The binder covers a patch of strands and loops on a TfoX N-terminal domain-containing protein from Alphaproteobacteria, a surface that mixes hydrophobic side chains with arginines and lysines. All structures and binding changes described here are predictions; none has been measured.

Target sequence: MDDAAIQDLFEGIGQVRTRRMFSGCGVFVGDACFALALRGELYLKVDAASEALFRAAGSTPFTYSRQGREVSLAFWRLPDEALDEPDAAARWGRIALDAARRAKAAKHKPARRPAGRVSAGRASRR

Starting binder sequence: DEVEEFFERFGDGRLERIVERLIARGLVDEEEFLRRMRRLRRPQQREFLERVSRRLDRLERESGGELDDDDLIDLAWSIEDQLEAAARQ

Predicted starting complex, target first:
Amino acid sequence: MDDAAIQDLFEGIGQVRTRRMFSGCGVFVGDACFALALRGELYLKVDAASEALFRAAGSTPFTYSRQGREVSLAFWRLPDEALDEPDAAARWGRIALDAARRAKAAKHKPARRPAGRVSAGRASRR
Amino acid sequence: DEVEEFFERFGDGRLERIVERLIARGLVDEEEFLRRMRRLRRPQQREFLERVSRRLDRLERESGGELDDDDLIDLAWSIEDQLEAAARQ
């Protein structure tokens, strides 16, 4: 999916920009990467707050297979309804943007770690 | 493998493991990475590795030592940027 198509798809959430990487590109509002374009598909940022919504819409995480191993990312395929309906694309994009903003806020806060359990881990469960 | 062989020359197992994690997730293409690294001269390869290592250090500090997918994606962008910058020399 090219840059113009991405910008058109998400025009309802504001100024979107793209940044190239090896396998595709990242899609941003400001400094928040809320989507990845990988292998011709678009994947939205998902966290614990939004996962059930994506699952209910029939979405699945990006999964990469190499040498008999599979690894998934916390980026799930854009729900099919968003391809046909600009309002749906904006809704799903805002859900993903909120997830991306939560992730950034969690890293930049001067955090007091709770006694006992570490906060809900993301990377350590992969 | 070829990534392991490349990193042996620099003695940095931490960077090798991180690059292998990126490759395993499809965030970095192994053949493209090696092809682009081979086009750099040794001082450029060393500078590239130092800059990526500094970025990794920063991300580990900000994350409390464990990198998540967002951190790995940030590293993939940094690698792309550094390879592009090196290619312009």

The binder is a helical miniprotein of 89 residues. Helices 3 and 5, and the loop preceding helix 3, meet the target's M21–F22–S23 loop, while acidic residues pair with the target's R19, K45, R66 and K107. Each mutant is built on, and compared with, the best design so far, called the template.

## Mutant 1: A24S, R36E

Should the binder carry A24S and R36E, its predicted affinity falls sharply. In helix 2, serine grazes the target's Y64 and V71 just as alanine does. In helix 3, glutamate gives up the arginine's faint contact with target F22. These small differences do not explain so large a loss, and the template is unchanged.

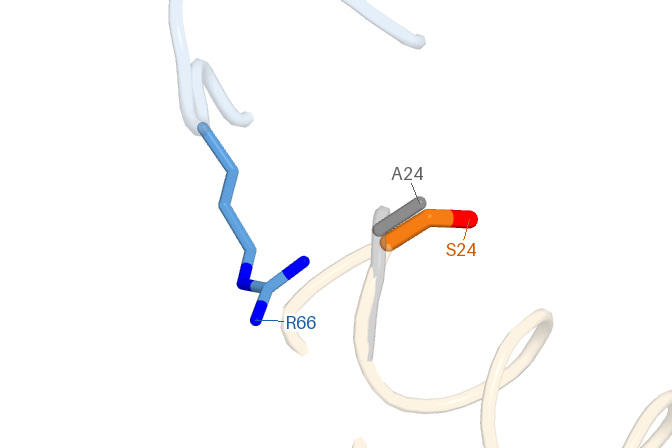
A24S near target R66, with the old side chain in gray, the new one in orange and target residues in blue. Here and below, any dashes link polar atoms that lie close in one sampled model; the text goes by what most predictions agree on, which may be fewer bonds.

## Mutant 2: V28W, D69F

The pair V28W and D69F strongly disfavors binding in the model. Loop residue V28 ordinarily rests against target F22, while D69 in helix 5 lies against target L73 and hydrogen-bonds to the backbone of A74. The mutant cannot be placed reliably and is discarded. The rings may be too bulky, and phenylalanine cannot make the aspartate's hydrogen bond.

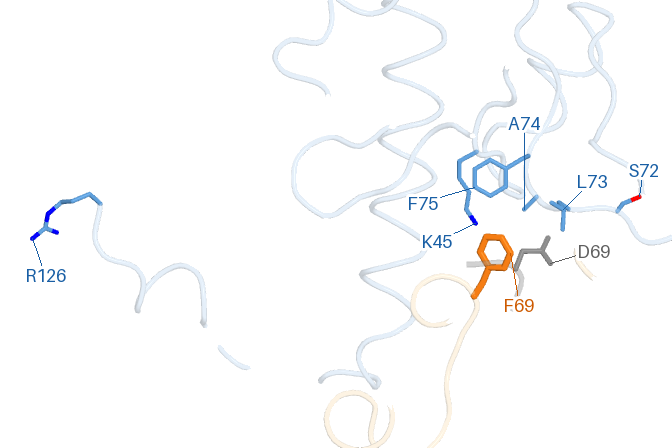
D69F with target K45, L73, A74 and F75.

## Mutant 3: A24L, D81Q

The predicted outcome of A24L and D81Q is weaker engagement of the target. Leucine makes only glancing contacts, while neutral glutamine in helix 5 forfeits the salt bridge to target R19, a plausible cause of the loss. The binder's W77 also leaves target G26, F28 and C33, although binder L27 and E80 gain packing on target L73 and R20, respectively. The template stays.

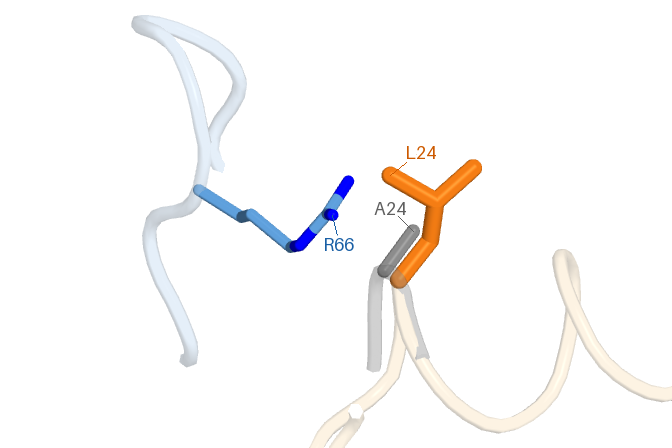
A24L near target R66.

## Mutant 4: I79M, E80F, L83M

With I79M, E80F and L83M in helix 5, affinity is expected to rise. Both methionines preserve packing against target F22, and F80 extends the glutamate's contacts with target M21 and F22 to R20. An aromatic ring probably suits this hydrophobic patch better than a carboxylate, though no substitution is tested alone.

Elsewhere, binder V28 and D29 gain backbone hydrogen bonds to target S23, and binder R36 settles on F22. The binder's D69 loses its hydrogen bond, and its W77 withdraws from target G26 and C33. This mutant becomes the template.

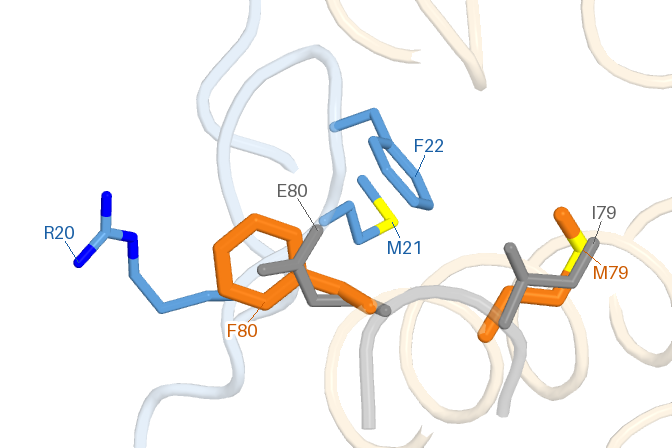
E80F and I79M with target R20, M21 and F22.

## Mutant 5: L27R, F80H, M83Q

Together, L27R, F80H and M83Q are predicted to disfavor binding heavily. In the template, loop residue L27 makes a backbone hydrogen bond to target S23, and F80 and M83 cover target F22. All the replacements are more polar, which may suit this surface poorly, but no dependable complex emerges to confirm it. None is retained.

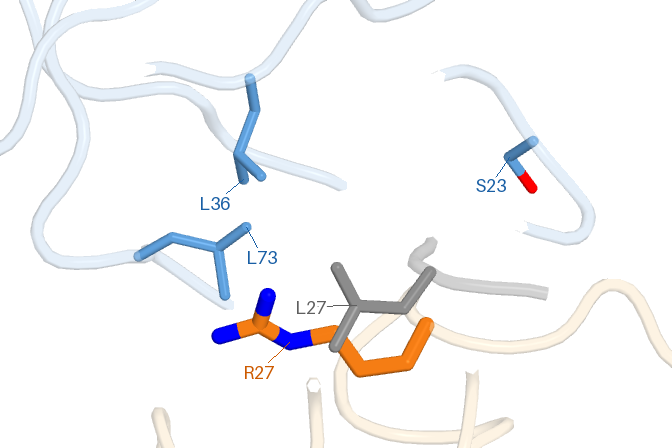
L27R with target S23, L36 and L73.

## Mutant 6: L27S, F80V

For L27S with F80V, the computed outcome is a large loss. The binding geometry becomes uncertain, and the template stands. Valine is hydrophobic but probably too short to span target R20, M21 and F22. Leucine 27 is also replaced in both this mutant and the previous one, so its side chain may help shape the binder's loop.

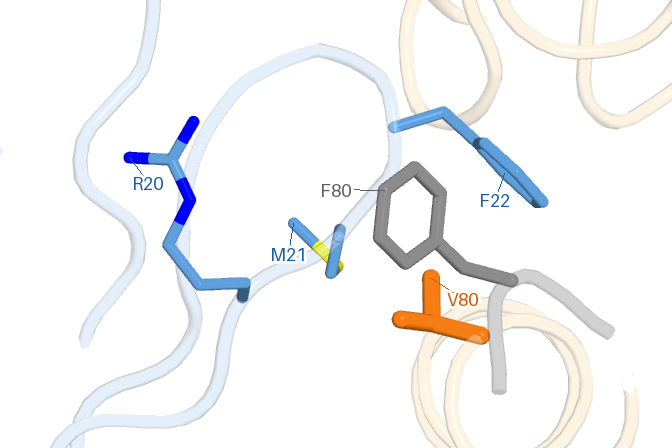
F80V with target R20, M21 and F22.

## Mutant 7: A24M, D69E, A76I

Should the binder carry A24M, D69E and A76I, its modelled affinity drops steeply. In the template, A24 skims target Y64 and V71, D69 meets L73, and A76 in helix 5 sits against M21. Each replacement is larger, so crowding is plausible, but without a trustworthy placement the cause remains open. The mutant is set aside.

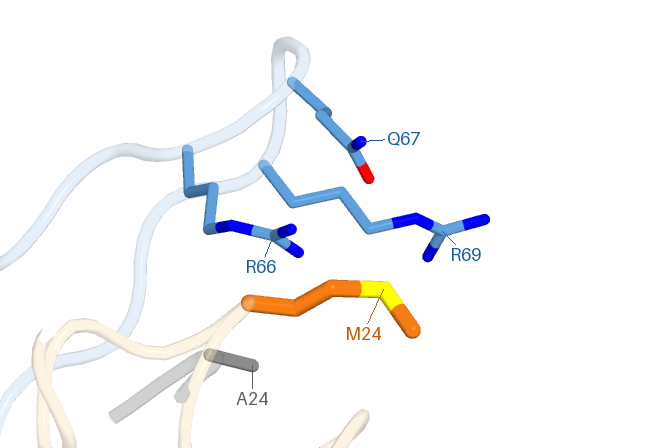
A24M, laid onto the template's pose, with target R66, Q67 and R69.

## Mutant 8: D29W, E30N

D29W and E30N, where the loop enters helix 3, strongly disfavor predicted binding. The template's D29 makes a backbone hydrogen bond to target S23, and E30 forms a salt bridge with target R66. No reliable arrangement is found for the mutant, which is dropped. Asparagine cannot supply the charge pair, and tryptophan may distort the loop.

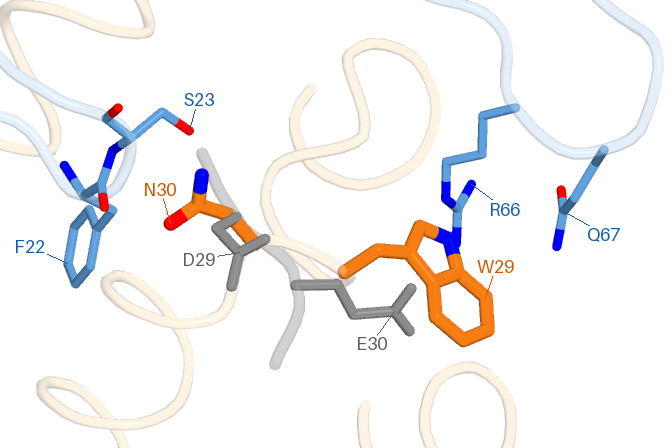
D29W and E30N, laid onto the template's pose, with target F22, S23 and R66.

## Mutant 9: R21V, G26I

The outcome of R21V and G26I is a large predicted loss, and the template is kept. Binder position 21 makes no lasting contact either way. Isoleucine 26 preserves the backbone hydrogen bond to target S23 and adds packing on target R39, F62 and Y64, while binder D69 regains its hydrogen bond to A74. The contacts therefore do not explain the result; the loop may need a backbone conformation that glycine adopts more easily.

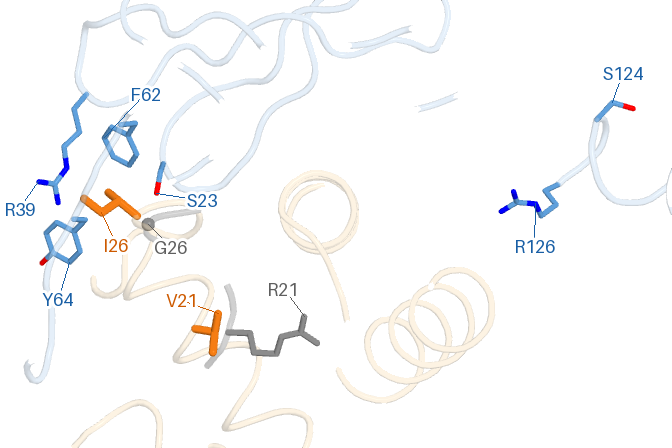
G26I and R21V, with target S23, R39, F62 and Y64.

## Mutant 10: L59I, W77L

If the binder carries L59I and W77L, its predicted affinity rises. Position 59 in helix 4 has no stable target contact in either form. In helix 5, leucine keeps the tryptophan's contacts with target R19 and F28 and adds M21, suggesting that a smaller hydrophobic group fits better, although L59I could contribute indirectly. Binder L27 gains packing on target L73, and the backbone hydrogen bonds from binder V28 and D29 to target S23 give way to packing by D29. This is the new template.

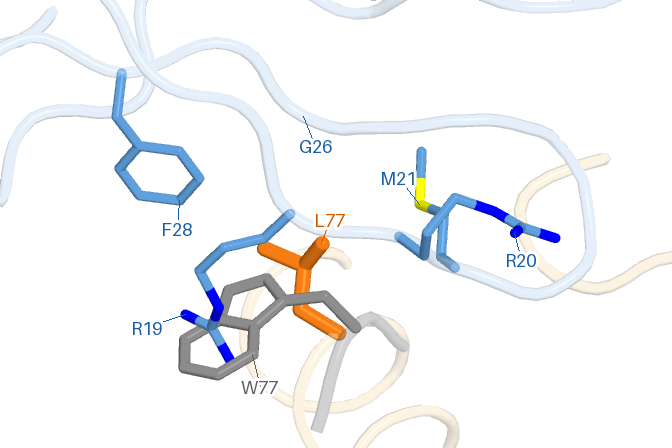
W77L with target R19, M21 and F28.

## Mutant 11: E32A, E66R, S78A

The combination of E32A, E66R and S78A has a roughly neutral influence on modelled binding. Alanine 32 in helix 3 loosens the contact with target F22, position 78 only brushes target R19 in either form, and binder loop position 66 remains unengaged. These positions appear peripheral, and the template is unchanged.

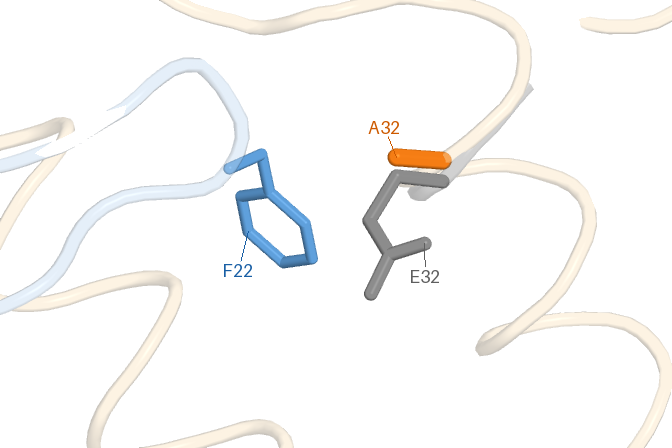
E32A beside target F22.

## Mutant 12: D29L, D71E

For D29L and D71E, the predicted outcome is a severe loss. The template's D29 lies against target S23, and D71 in helix 5 pairs with target K107. The mutant yields no convincing complex and is rejected. Since glutamate preserves the charge, and D29W also appears in a much weaker mutant, suspicion falls on the loop aspartate, though the longer reach of E71 could matter.

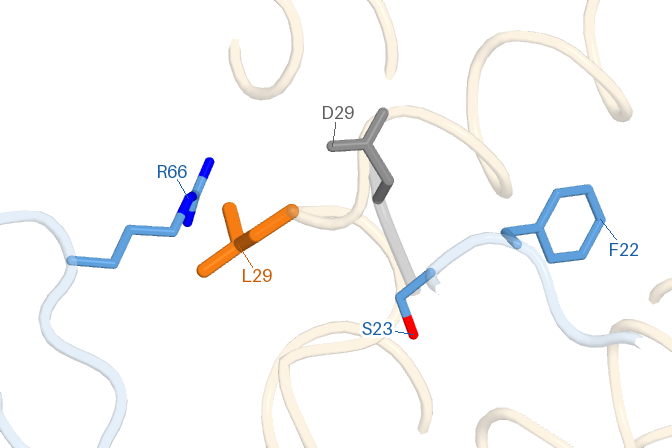
D29L, laid onto the template's pose, with target F22, S23 and R66.

## Mutant 13: E62R, D81E

Should the binder carry E62R and D81E, its affinity is expected to hold about steady. Position 62 in helix 4 makes no sustained target contact, and E81 maintains the salt bridge to target R19. Set beside D81Q, this suggests that charge matters more than length here. The template remains.

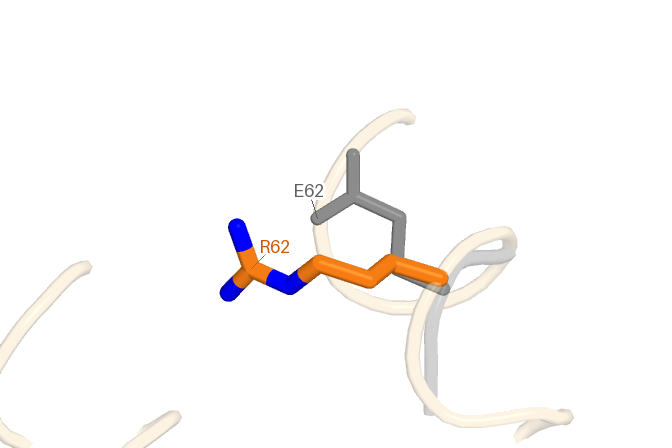
E62R, with no target residue close enough to be drawn.

## Mutant 14: E32A, D57A

E32A with D57A is essentially neutral for predicted binding. Alanine 32 still packs against target F22 here, so the carboxylate seems dispensable, and position 57 in helix 4 is unengaged before and after. Neither is carried forward.

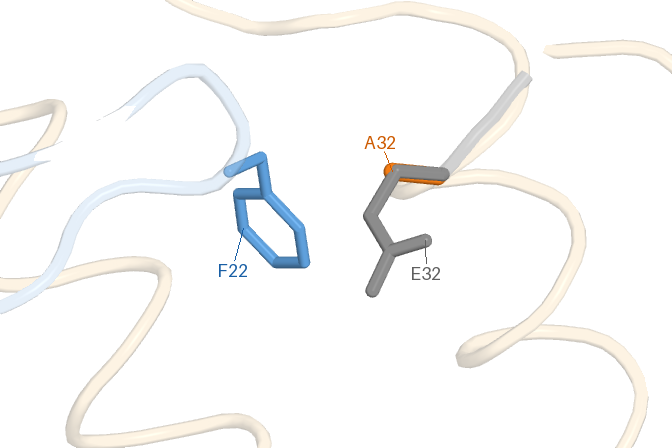
E32A and target F22.

## Mutant 15: E32A, L72F, S78A

The computed outcome of E32A, L72F and S78A is little change. The alanines only skim target F22 and R19, and position 72 in helix 5 stays clear of the target. Binder L27 picks up target M21, and binder V28 and D29 recover backbone hydrogen bonds to S23 as D29 loses its packing there. The rearrangement brings no evident benefit, and the template is kept.

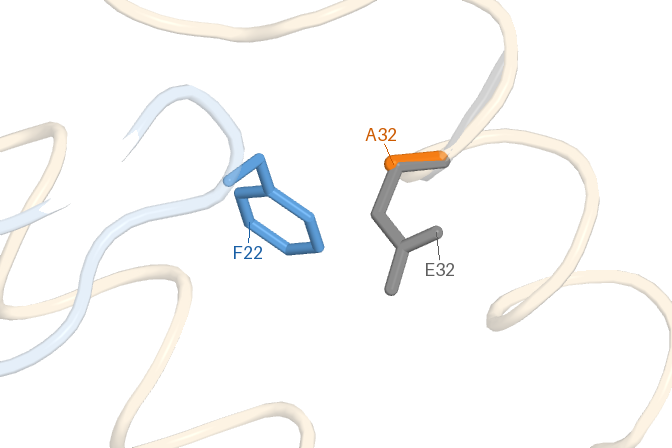
E32A next to target F22.

## Mutant 16: I18A, E47A, D81E

With I18A, E47A and D81E, predicted affinity stays much the same. Binder positions 18 and 47, in helices 2 and 4, form no persistent target contacts, and E81 again pairs with target R19. The backbone hydrogen bonds from binder V28 and D29 to target S23 return, again without clear advantage, so the template stands.

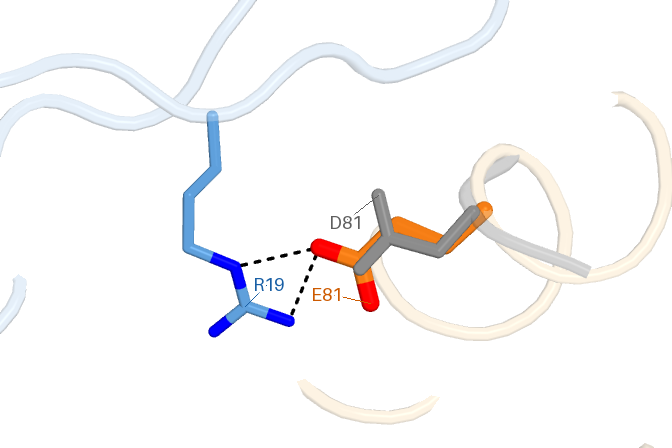
D81E with target R19.

## Requirements of the target

The best design is mutant 10, which carries L59I, W77L, I79M, E80F and L83M. It has a confidently modelled interface and is predicted to bind far better than the starting binder.

Final binder sequence: DEVEEFFERFGDGRLERIVERLIARGLVDEEEFLRRMRRLRRPQQREFLERVSRRLDRIERESGGELDDDDLIDLALSMFDQMEAAARQ

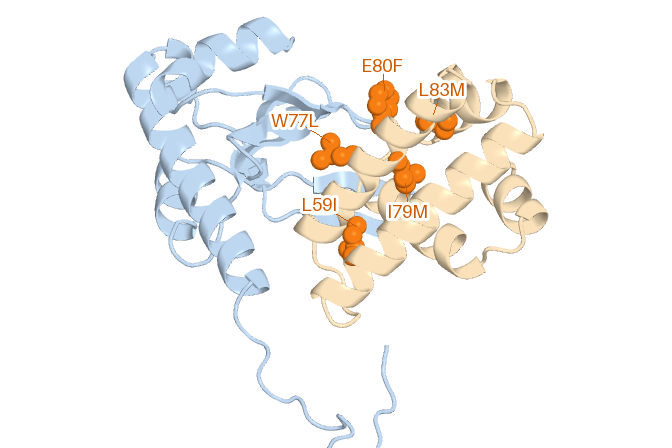
The final complex, with the target in pale blue, the binder in pale orange and side chains differing from the start as orange spheres.

The predictions favor a hydrophobic cradle around target M21 and F22, built from the binder's V28, F33, A76, M79, F80 and M83, with leucine at 77 reaching target F28 and I73 covering target L36 and F75. Around this core they favor acidic side chains facing basic ones: binder E30 with target R66, D70 with K45, D68 and D71 with K107, and either aspartate or glutamate at 81 with R19. Of these, only position 81 is shown to accept both acids.

The binder loop beside target S23 appears best left with G26, L27, V28 and D29. Although the substitutions are never isolated, the predictions argue against replacing A24 or D69, enlarging A76, introducing polar groups at 80 and 83 or valine at 80, and neutralizing 30 or 81. Positions 32 and 78 tolerate alanine, and additional contacts alone do not ensure better predicted binding.